# Reading an antibody interface on CutA

The surface this antibody covers on the divalent-cation tolerance protein CutA, from Alphaproteobacteria, spans strands, helices and loops. The strands mix lysines and glutamates with aromatic side chains, while the helices and loops offer more glutamates, polar amides and a valine.

Target sequence: MIKDKFCFVYVTVENFEQAELIAELAIKDKLVACANIFPESHSMFEWKGEVKLEKETVLLLKTLVNKYDLLEKLIIKNHVYETPCILKIDVSKGHKDFLKWVETSVSLSD

Starting antibody Fv: VH: EVQLVQSGAEVKKPGESLKISCKGSGYDFTKYYISWVRQMPGKGLEWMGFIYLKISRINYAPSFQGQVTISADKSISTAYLQWSSLKASDTAMYYCARQGTRAPDRSFDSWGQGTLVTVSS VL: DIQMTQSPSSLSASVGDRVTITCRASQSVLTTLAWYQQKPGKAPKLLIYAASNLESGVPSRFSGSGSGTDFTLTISSLQPEDFATYYCQQYDSSRLTFGQGTKVEIK

Folding the sequences together gives this model.
Amino acid sequence: MIKDKFCFVYVTVENFEQAELIAELAIKDKLVACANIFPESHSMFEWKGEVKLEKETVLLLKTLVNKYDLLEKLIIKNHVYETPCILKIDVSKGHKDFLKWVETSVSLSD
Amino acid sequence: EVQLVQSGAEVKKPGESLKISCKGSGYDFTKYYISWVRQMPGKGLEWMGFIYLKISRINYAPSFQGQVTISADKSISTAYLQWSSLKASDTAMYYCARQGTRAPDRSFDSWGQGTLVTVSS
Amino acid sequence: DIQMTQSPSSLSASVGDRVTITCRASQSVLTTLAWYQQKPGKAPKLLIYAASNLESGVPSRFSGSGSGTDFTLTISSLQPEDFATYYCQQYDSSRLTFGQGTKVEIK
């Protein structure tokens, strides 16, 4: 039930300023209720046979499942990377009043 | 072949305006940053800022914020650096460079030939 | 901003010498560091990116090492065409910075 309605969207971005831009646009467009920005993450990966380490920013967006497709398009349009990390994470359980606030926050009002 | 071709040398007086150009060819101009780099006579390299057309992003080094304007014309694959009022201290070589957008190679892999700007009375 | 300090500011060397140039960042830049070569009157040329990766077309006598705050560019056997100024550059943040440069001259 809740997993069919509520989700996080996990995004990695180049830096804090990029996360801030994407979060602001998504909130203004009523695509997410709120965002958490984790300004420094160390991303470790293999590149041309060597392990590399670089800084990224993690953006965690809280929203409804039915907002995901439009949110993904907004993120891709405004993302520095051509192939960005954008992952939907279903919410299986949450505090009832918080989930209600998420729903009302992304509702378009007349 | 990736190329960045800059406009020719300029001789100007203090207080005059100037707009210099950097034209990219051989690649998708919108998929890379274009950075501007200053080199004062006998000195090292200084990053001034970049423009990235995919997301219409412009960023400046703090010492250049408000001192220059970076812009581009996507239709002709050209980036610009401009001053509204030149100072004698703006005398320098100005390079444009193509900058990657993907980790780990966000380095400057192609450079223009440079534009010498001389500002004197 | 992250300050990049190179050592030495200049050096004199002979063809065939092993040359080592160091670069120190004021805070960790992880592996997001590049090295450039600049000859008089010419634009800089990328040699090394990501601290240790050789750019295409760069001779194998050039190598880079290090991570975090301390980085080294090594020329294993100096050639006549290697007399130039070398710059390190960090690209860990949205504000890029160059080292002050190291001039390699004929002894």

Every structure and every effect on binding here comes from computation, not from experiment. Numbering is sequential along each chain. Antibody residues are marked heavy or light, and all others belong to the target. Each variant is made from the current lead, initially the starting design.

## Heavy CDR2 and CDR3

Does heavy Lys54→Asp help or harm binding?

Prediction: It harms binding. The lysine hydrogen-bonds to the backbone of target Ile76 and His79, whereas the variant cannot be placed reliably. Backbone carbonyls need a donor, which aspartate probably fails to supply.

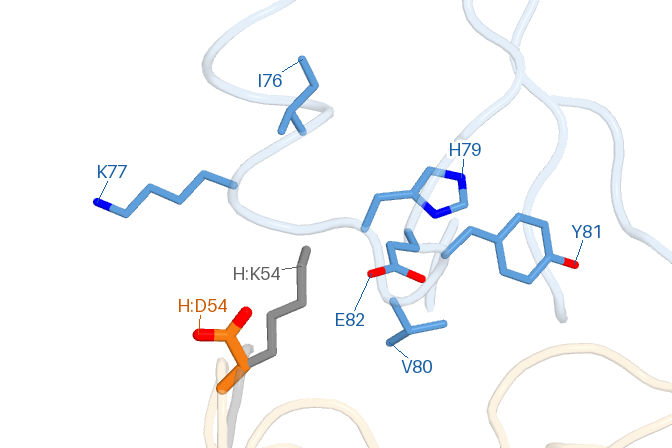
Heavy Lys54→Asp near target Ile76 and His79, with the old side chain gray, the new one orange and target residues blue. Dashes in these pictures mark polar contacts in a single prediction; some don't hold up in repeat predictions, and the text doesn't count them.

What does heavy Arg57→Tyr + heavy Asp105→His do to the interaction?

Prediction: It tightens it. Heavy position 57 trades a salt bridge with target Glu14 for hydrogen bonds to Asn15 and Glu17 and packing against Glu17. Heavy position 105 loses a faint touch on Trp47, and heavy Tyr33 gains a hydrogen bond to Gln18. Either mutation could be responsible, and both enter the current lead.

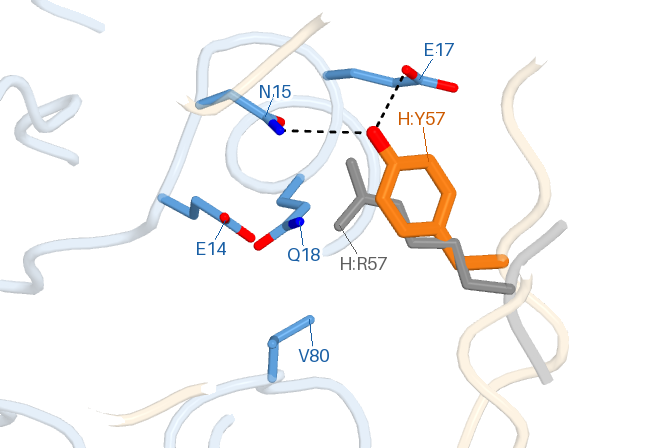
Heavy Arg57→Tyr beside target Glu14, Asn15, Glu17 and Gln18.

If the heavy Arg106→Asp variant were built, would it beat the current lead?

Prediction: Probably not; it would fall far short. The arginine bridges target Glu14 and Glu54, and no dependable pose emerges with aspartate. Repulsion between acids is the likely cause.

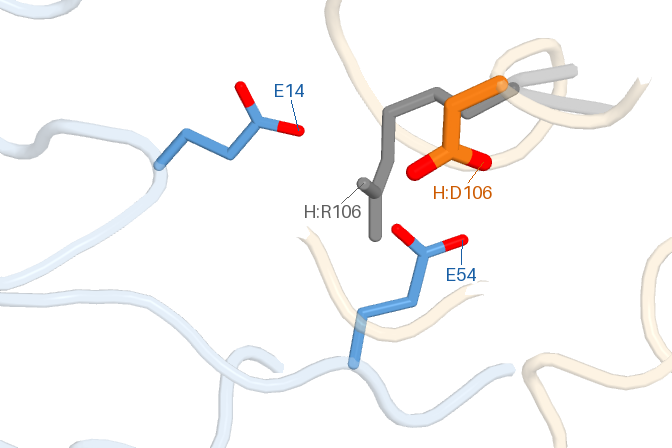
Heavy Arg106→Asp, laid onto the earlier design's pose, with target Glu14 and Glu54.

## The light chain along the strands, and its heavy partners

Is light Ala50→Asn a help or a hindrance?

Prediction: A severe hindrance. The alanine rests against target Lys52 and hydrogen-bonds to it through its own backbone. The variant has no clear placement, perhaps because this close approach leaves too little room for asparagine.

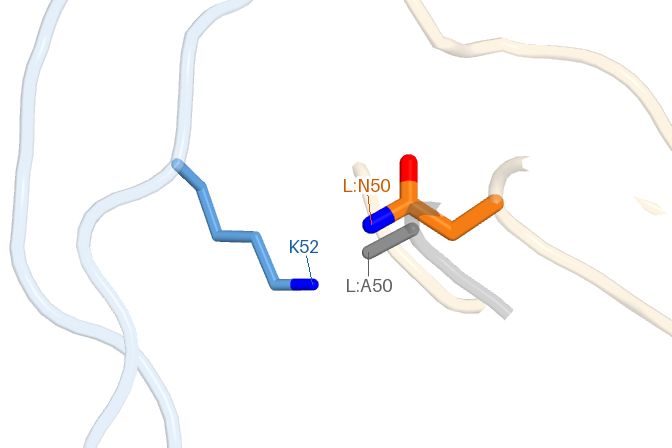
Light Ala50→Asn next to target Lys52.

How does heavy Tyr33→Asp + light Leu30→Tyr change the interaction?

Prediction: It loosens it greatly. Heavy Tyr33 hydrogen-bonds to target Glu14 and Gln18, while light Leu30 lies against His42 and the stretch from Leu53 to Lys55. The variant's pose is uncertain. An acid near Glu14 is suspect, but the pair changes together.

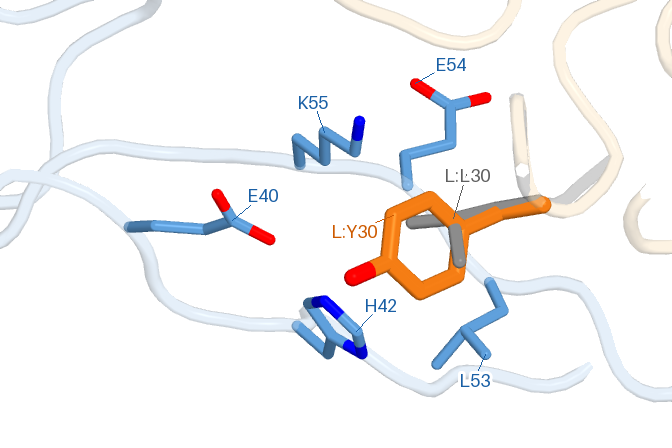
Light Leu30→Tyr, laid onto the earlier design's pose, near target His42, Leu53 and Lys55.

Would heavy Thr101→Ala + heavy Pro104→Ile + light Ser52→Gly outbind the current lead?

Prediction: Probably not; it would fall short. Heavy Ala101 still meets target Val80, and heavy Ile104 keeps Phe45 and Trp47 while adding a backbone hydrogen bond to Glu54. However, glycine removes the serine's hydrogen bonds to Glu50 and Lys52, and heavy Arg106 loses its Glu54 salt bridge. These polar losses may outweigh the gains.

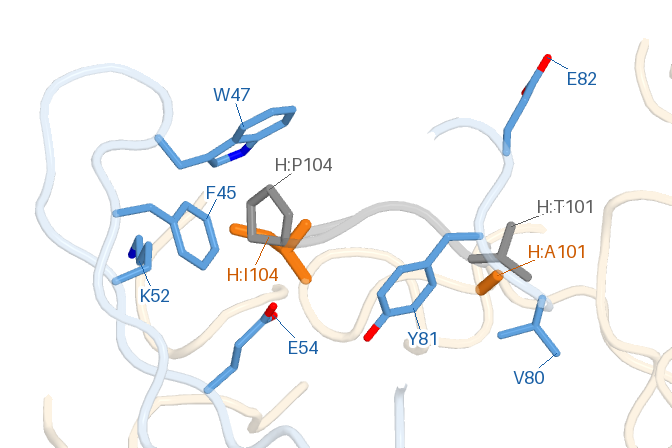
Heavy Pro104→Ile and heavy Thr101→Ala with target Phe45, Trp47, Glu54 and Val80.

Does light Thr31→Glu help or hurt?

Prediction: It hurts. Glutamate gains a salt bridge with target Lys52, but the backbone-to-backbone hydrogen bond with Leu53 disappears, as does the bond from light Ser52 to Glu50. The new charge pair seems not to repay a poorer fit along the strand.

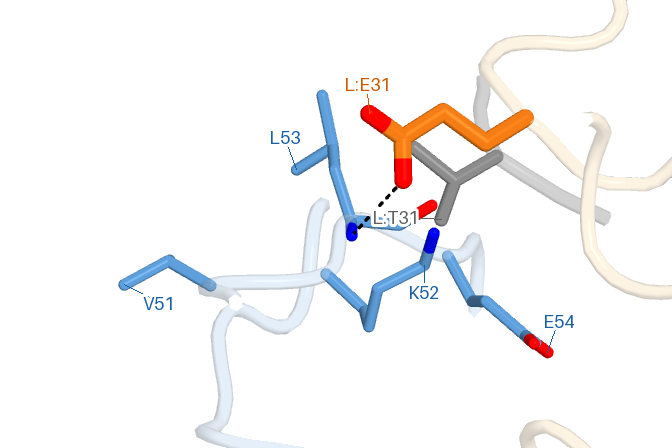
Light Thr31→Glu alongside target Lys52 and Leu53.

## Around target Val80, and across to the strands

What happens to the interaction with heavy Lys54→Arg + heavy Arg102→Phe + light Ser93→Gly?

Prediction: It becomes much looser. In the current lead, heavy Lys54 bonds to the backbone of target Ile76 and His79, heavy Arg102 bonds to Thr83, and light Ser93 has no lasting contact. The variant finds no convincing pose. Phenylalanine cannot replace a side-chain hydrogen bond, though that need not be the cause.

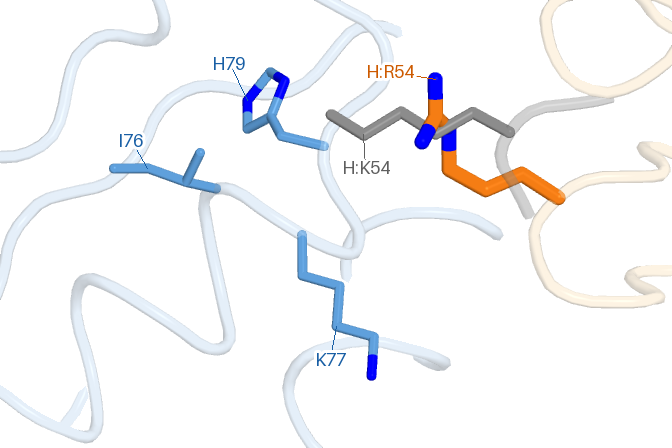
Heavy Lys54→Arg near target Ile76, Lys77 and His79.

Once built, would heavy Tyr33→Phe + light Tyr49→Leu beat the current lead?

Prediction: Probably not; it would bind less well. Heavy Phe33 keeps target Val80 but loses the hydrogen bonds to Glu14 and Gln18. Light Leu49, in the framework, leans on Trp47 where tyrosine makes a hydrogen bond. Either missing hydroxyl could matter.

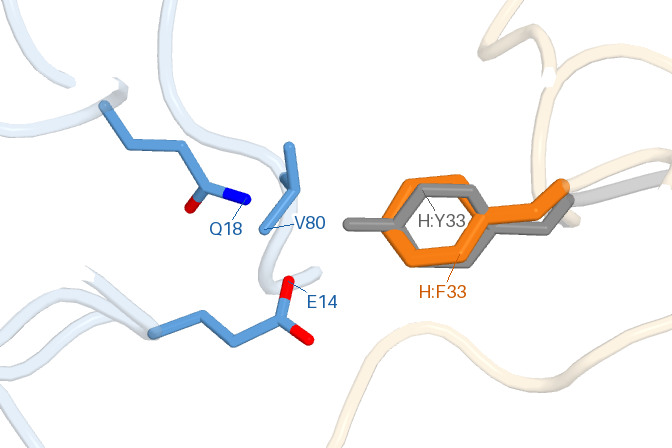
Heavy Tyr33→Phe with target Glu14, Gln18 and Val80.

Does heavy Ile55→Leu + heavy Thr101→Pro + light Ser52→Lys help or harm binding?

Prediction: It does great harm. The original residues contact target Asn78, Val80, and the Glu50 and Lys52 pair, respectively, and the variant cannot be positioned with confidence. Proline may distort the loop, or lysine may repel Lys52.

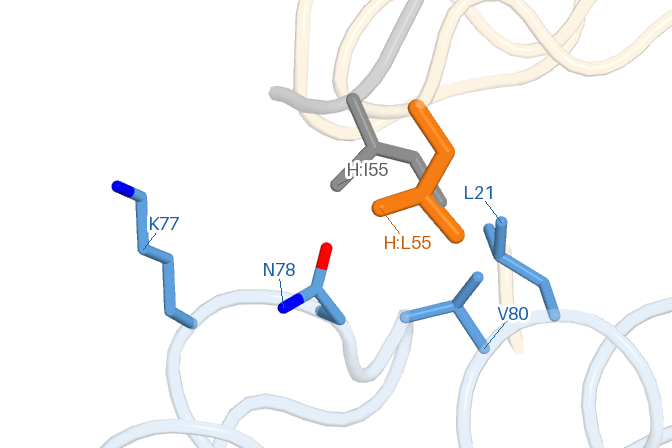
Heavy Ile55→Leu near target Leu21, Asn78 and Val80.

What does heavy Arg102→Gln do to the interaction?

Prediction: It tightens it. Arginine hydrogen-bonds to target Thr83, whereas glutamine lies against Tyr81 and bonds to the backbone of Glu82 and Thr83. The shorter, neutral amide appears to fit this loop better, and it joins the current lead.

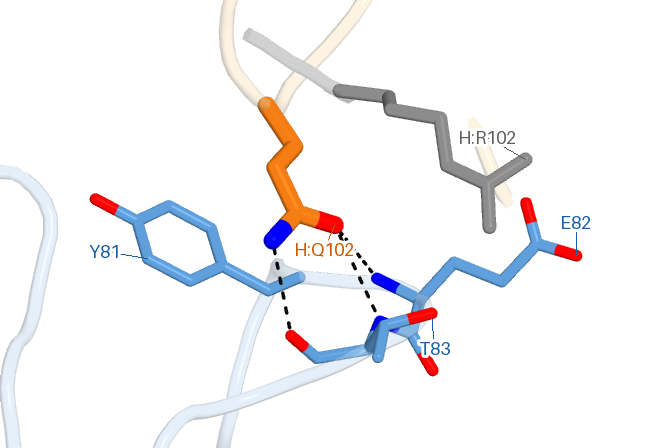
Heavy Arg102→Gln beside target Tyr81, Glu82 and Thr83.

## Target Glu14, Glu54 and their neighbors

Would a variant with heavy Lys54→Ala + heavy Tyr57→Leu + heavy Arg106→His overtake the current lead?

Prediction: Probably not; it would trail. Heavy Ala54 loses hold of target Ile76 and Lys77, and heavy Leu57 keeps Gln18 but drops the bond to Asn15. Heavy His106 still reaches Glu14 and Glu54, without salt bridges. Weaker polar pairing at any of these sites could explain the result.

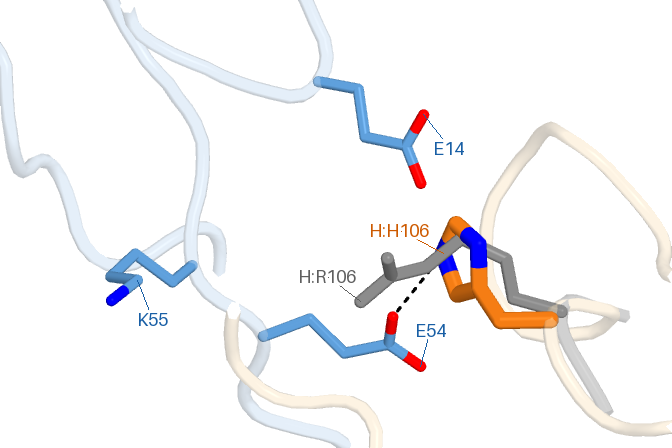
Heavy Arg106→His with target Glu14, Glu54 and Lys55.

Is light Thr31→Trp good or bad for binding?

Prediction: Very bad. Threonine hydrogen-bonds to the backbone of target Leu53, and with tryptophan no trustworthy pose appears. The indole is probably too bulky for so close an approach.

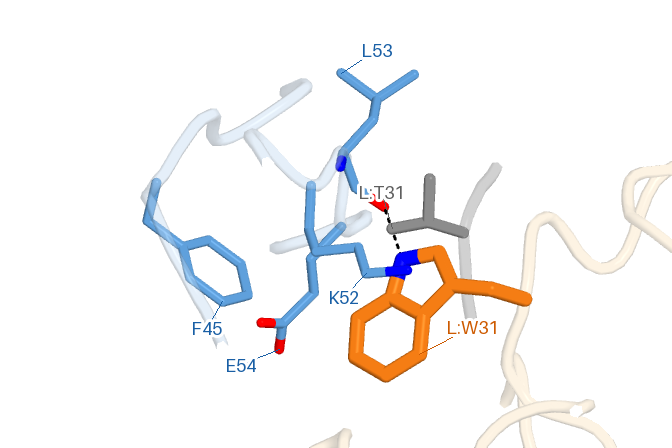
Light Thr31→Trp near target Phe45, Lys52 and Leu53.

How does the interaction respond to heavy Gln99→Arg + heavy Ala103→Arg + light Asn53→Thr?

Prediction: It tightens. Heavy position 99, previously unengaged, forms a salt bridge with target Glu14. Heavy Arg103 retains alanine's packing against Phe45 and Glu54 and adds a hydrogen bond to Ser43, while light Thr53 preserves the bond to Lys52. Positive charge plausibly suits this acidic patch, though no mutation is tested alone. All three carry forward.

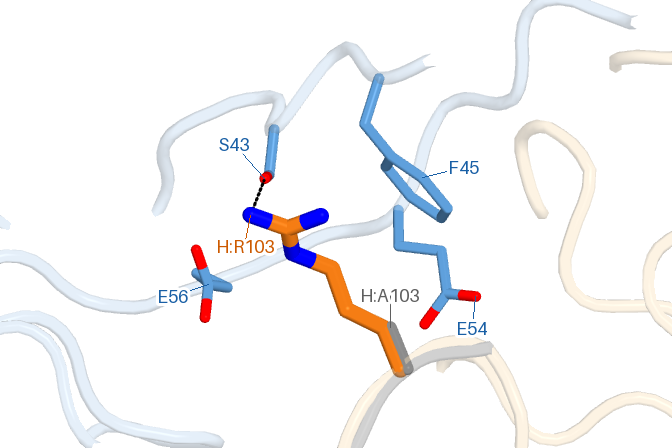
Heavy Ala103→Arg among target Ser43, Phe45, Glu54 and Glu56.

If light Leu30→Tyr were built as a single mutation, would it beat the current lead?

Prediction: Probably not; it would fall short. Tyrosine adds a hydrogen bond to target His42, but both it and heavy Arg103 lose packing against Glu54. Leucine's shape seems the better match.

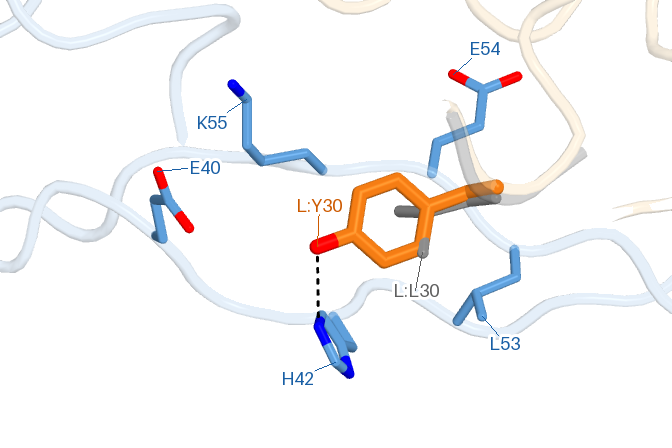
Light Leu30→Tyr with target His42, Leu53, Glu54 and Lys55.

## The antibody's tyrosines

Does heavy Tyr33→Thr + heavy Tyr57→Leu + light Thr31→Ile help or harm?

Prediction: Neither, really. Heavy Thr33 lets go of target Glu14 and Gln18, heavy Leu57 keeps its packing without the Glu17 hydrogen bond, and light Ile31 only grazes Leu53. The pose shifts, and new bonds from heavy Tyr52 to Glu14 and Asn15 may compensate. The current lead stays.

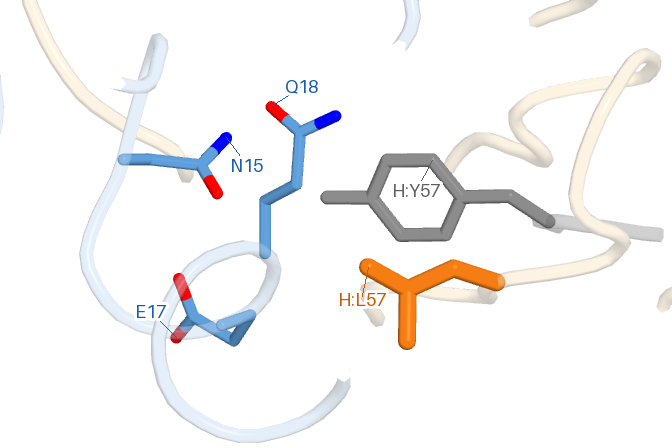
Heavy Tyr57→Leu beside target Asn15, Glu17 and Gln18.

What does light Tyr49→Arg do to the interaction?

Prediction: It loosens it sharply. A hydrogen bond to target Trp47 gives way to packing, as with leucine earlier, and heavy His105 loses its own contact with that ring. This suggests the tyrosine's bond is useful, although the contacts do not explain so large a drop.

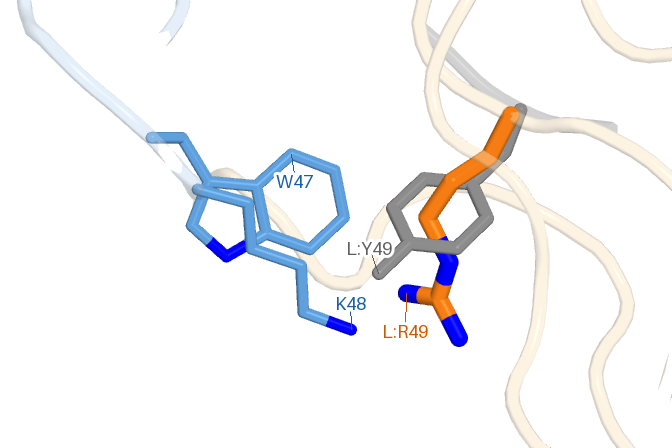
Light Tyr49→Arg near target Trp47 and Lys48.

Would heavy Tyr52→Phe + light Thr32→Ser + light Tyr91→Phe bind better than the current lead?

Prediction: Most likely, yes. Heavy Phe52 stays against target Val80 but loses the hydrogen bond to its backbone. Light Ser32 eases away from Glu54, and light position 91 remains unengaged. These changes hardly explain a gain, which may instead come from heavy Arg103 forming a salt bridge with Glu54 and packing against Glu56. All three mutations are kept.

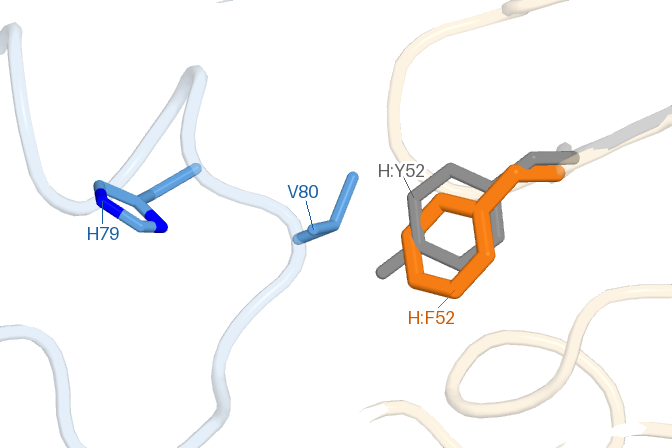
Heavy Tyr52→Phe beside target His79 and Val80.

## The whole interface

This variant is the best overall: VH: EVQLVQSGAEVKKPGESLKISCKGSGYDFTKYYISWVRQMPGKGLEWMGFIFLKISYINYAPSFQGQVTISADKSISTAYLQWSSLKASDTAMYYCARRGTQRPHRSFDSWGQGTLVTVSS VL: DIQMTQSPSSLSASVGDRVTITCRASQSVLTSLAWYQQKPGKAPKLLIYAASTLESGVPSRFSGSGSGTDFTLTISSLQPEDFATYYCQQFDSSRLTFGQGTKVEIK

It carries heavy Tyr52→Phe + Arg57→Tyr + Gln99→Arg + Arg102→Gln + Ala103→Arg + Asp105→His, and light Thr32→Ser + Asn53→Thr + Tyr91→Phe. Its predicted binding is far better than the starting design's, with moderate confidence in the modelled interface.

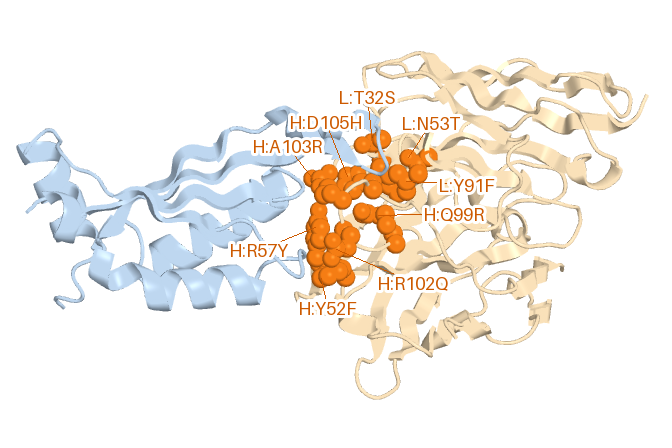
The final complex, with the target pale blue, the binder pale orange and side chains that differ from the start as orange spheres.

What does CutA want from a binder? The predictions favor positive charge in heavy CDR3 facing its glutamates, with heavy Arg103 pairing with Glu54 and Glu56. Heavy Arg106, heavy Gln102 and, as part of a group, heavy Arg99 are also favored when tested, although none shows a steady contact in the final model. Nearby, the favored design has heavy Lys54 donating to the target backbone, heavy Phe52 covering Val80, and heavy Pro104 against Phe45 and Trp47. Heavy Tyr33 and heavy Tyr57 supply hydrogen bonds that a shifted pose can apparently do without.

Along the strands, the predictions favor a close fit from light Leu30, compact side chains at light positions 31 and 50, and hydroxyls at light positions 49 and 52. They argue against acids at heavy positions 54 and 106, arginine at light position 49, and longer or bulkier side chains where the light chain meets target Lys52 and Leu53.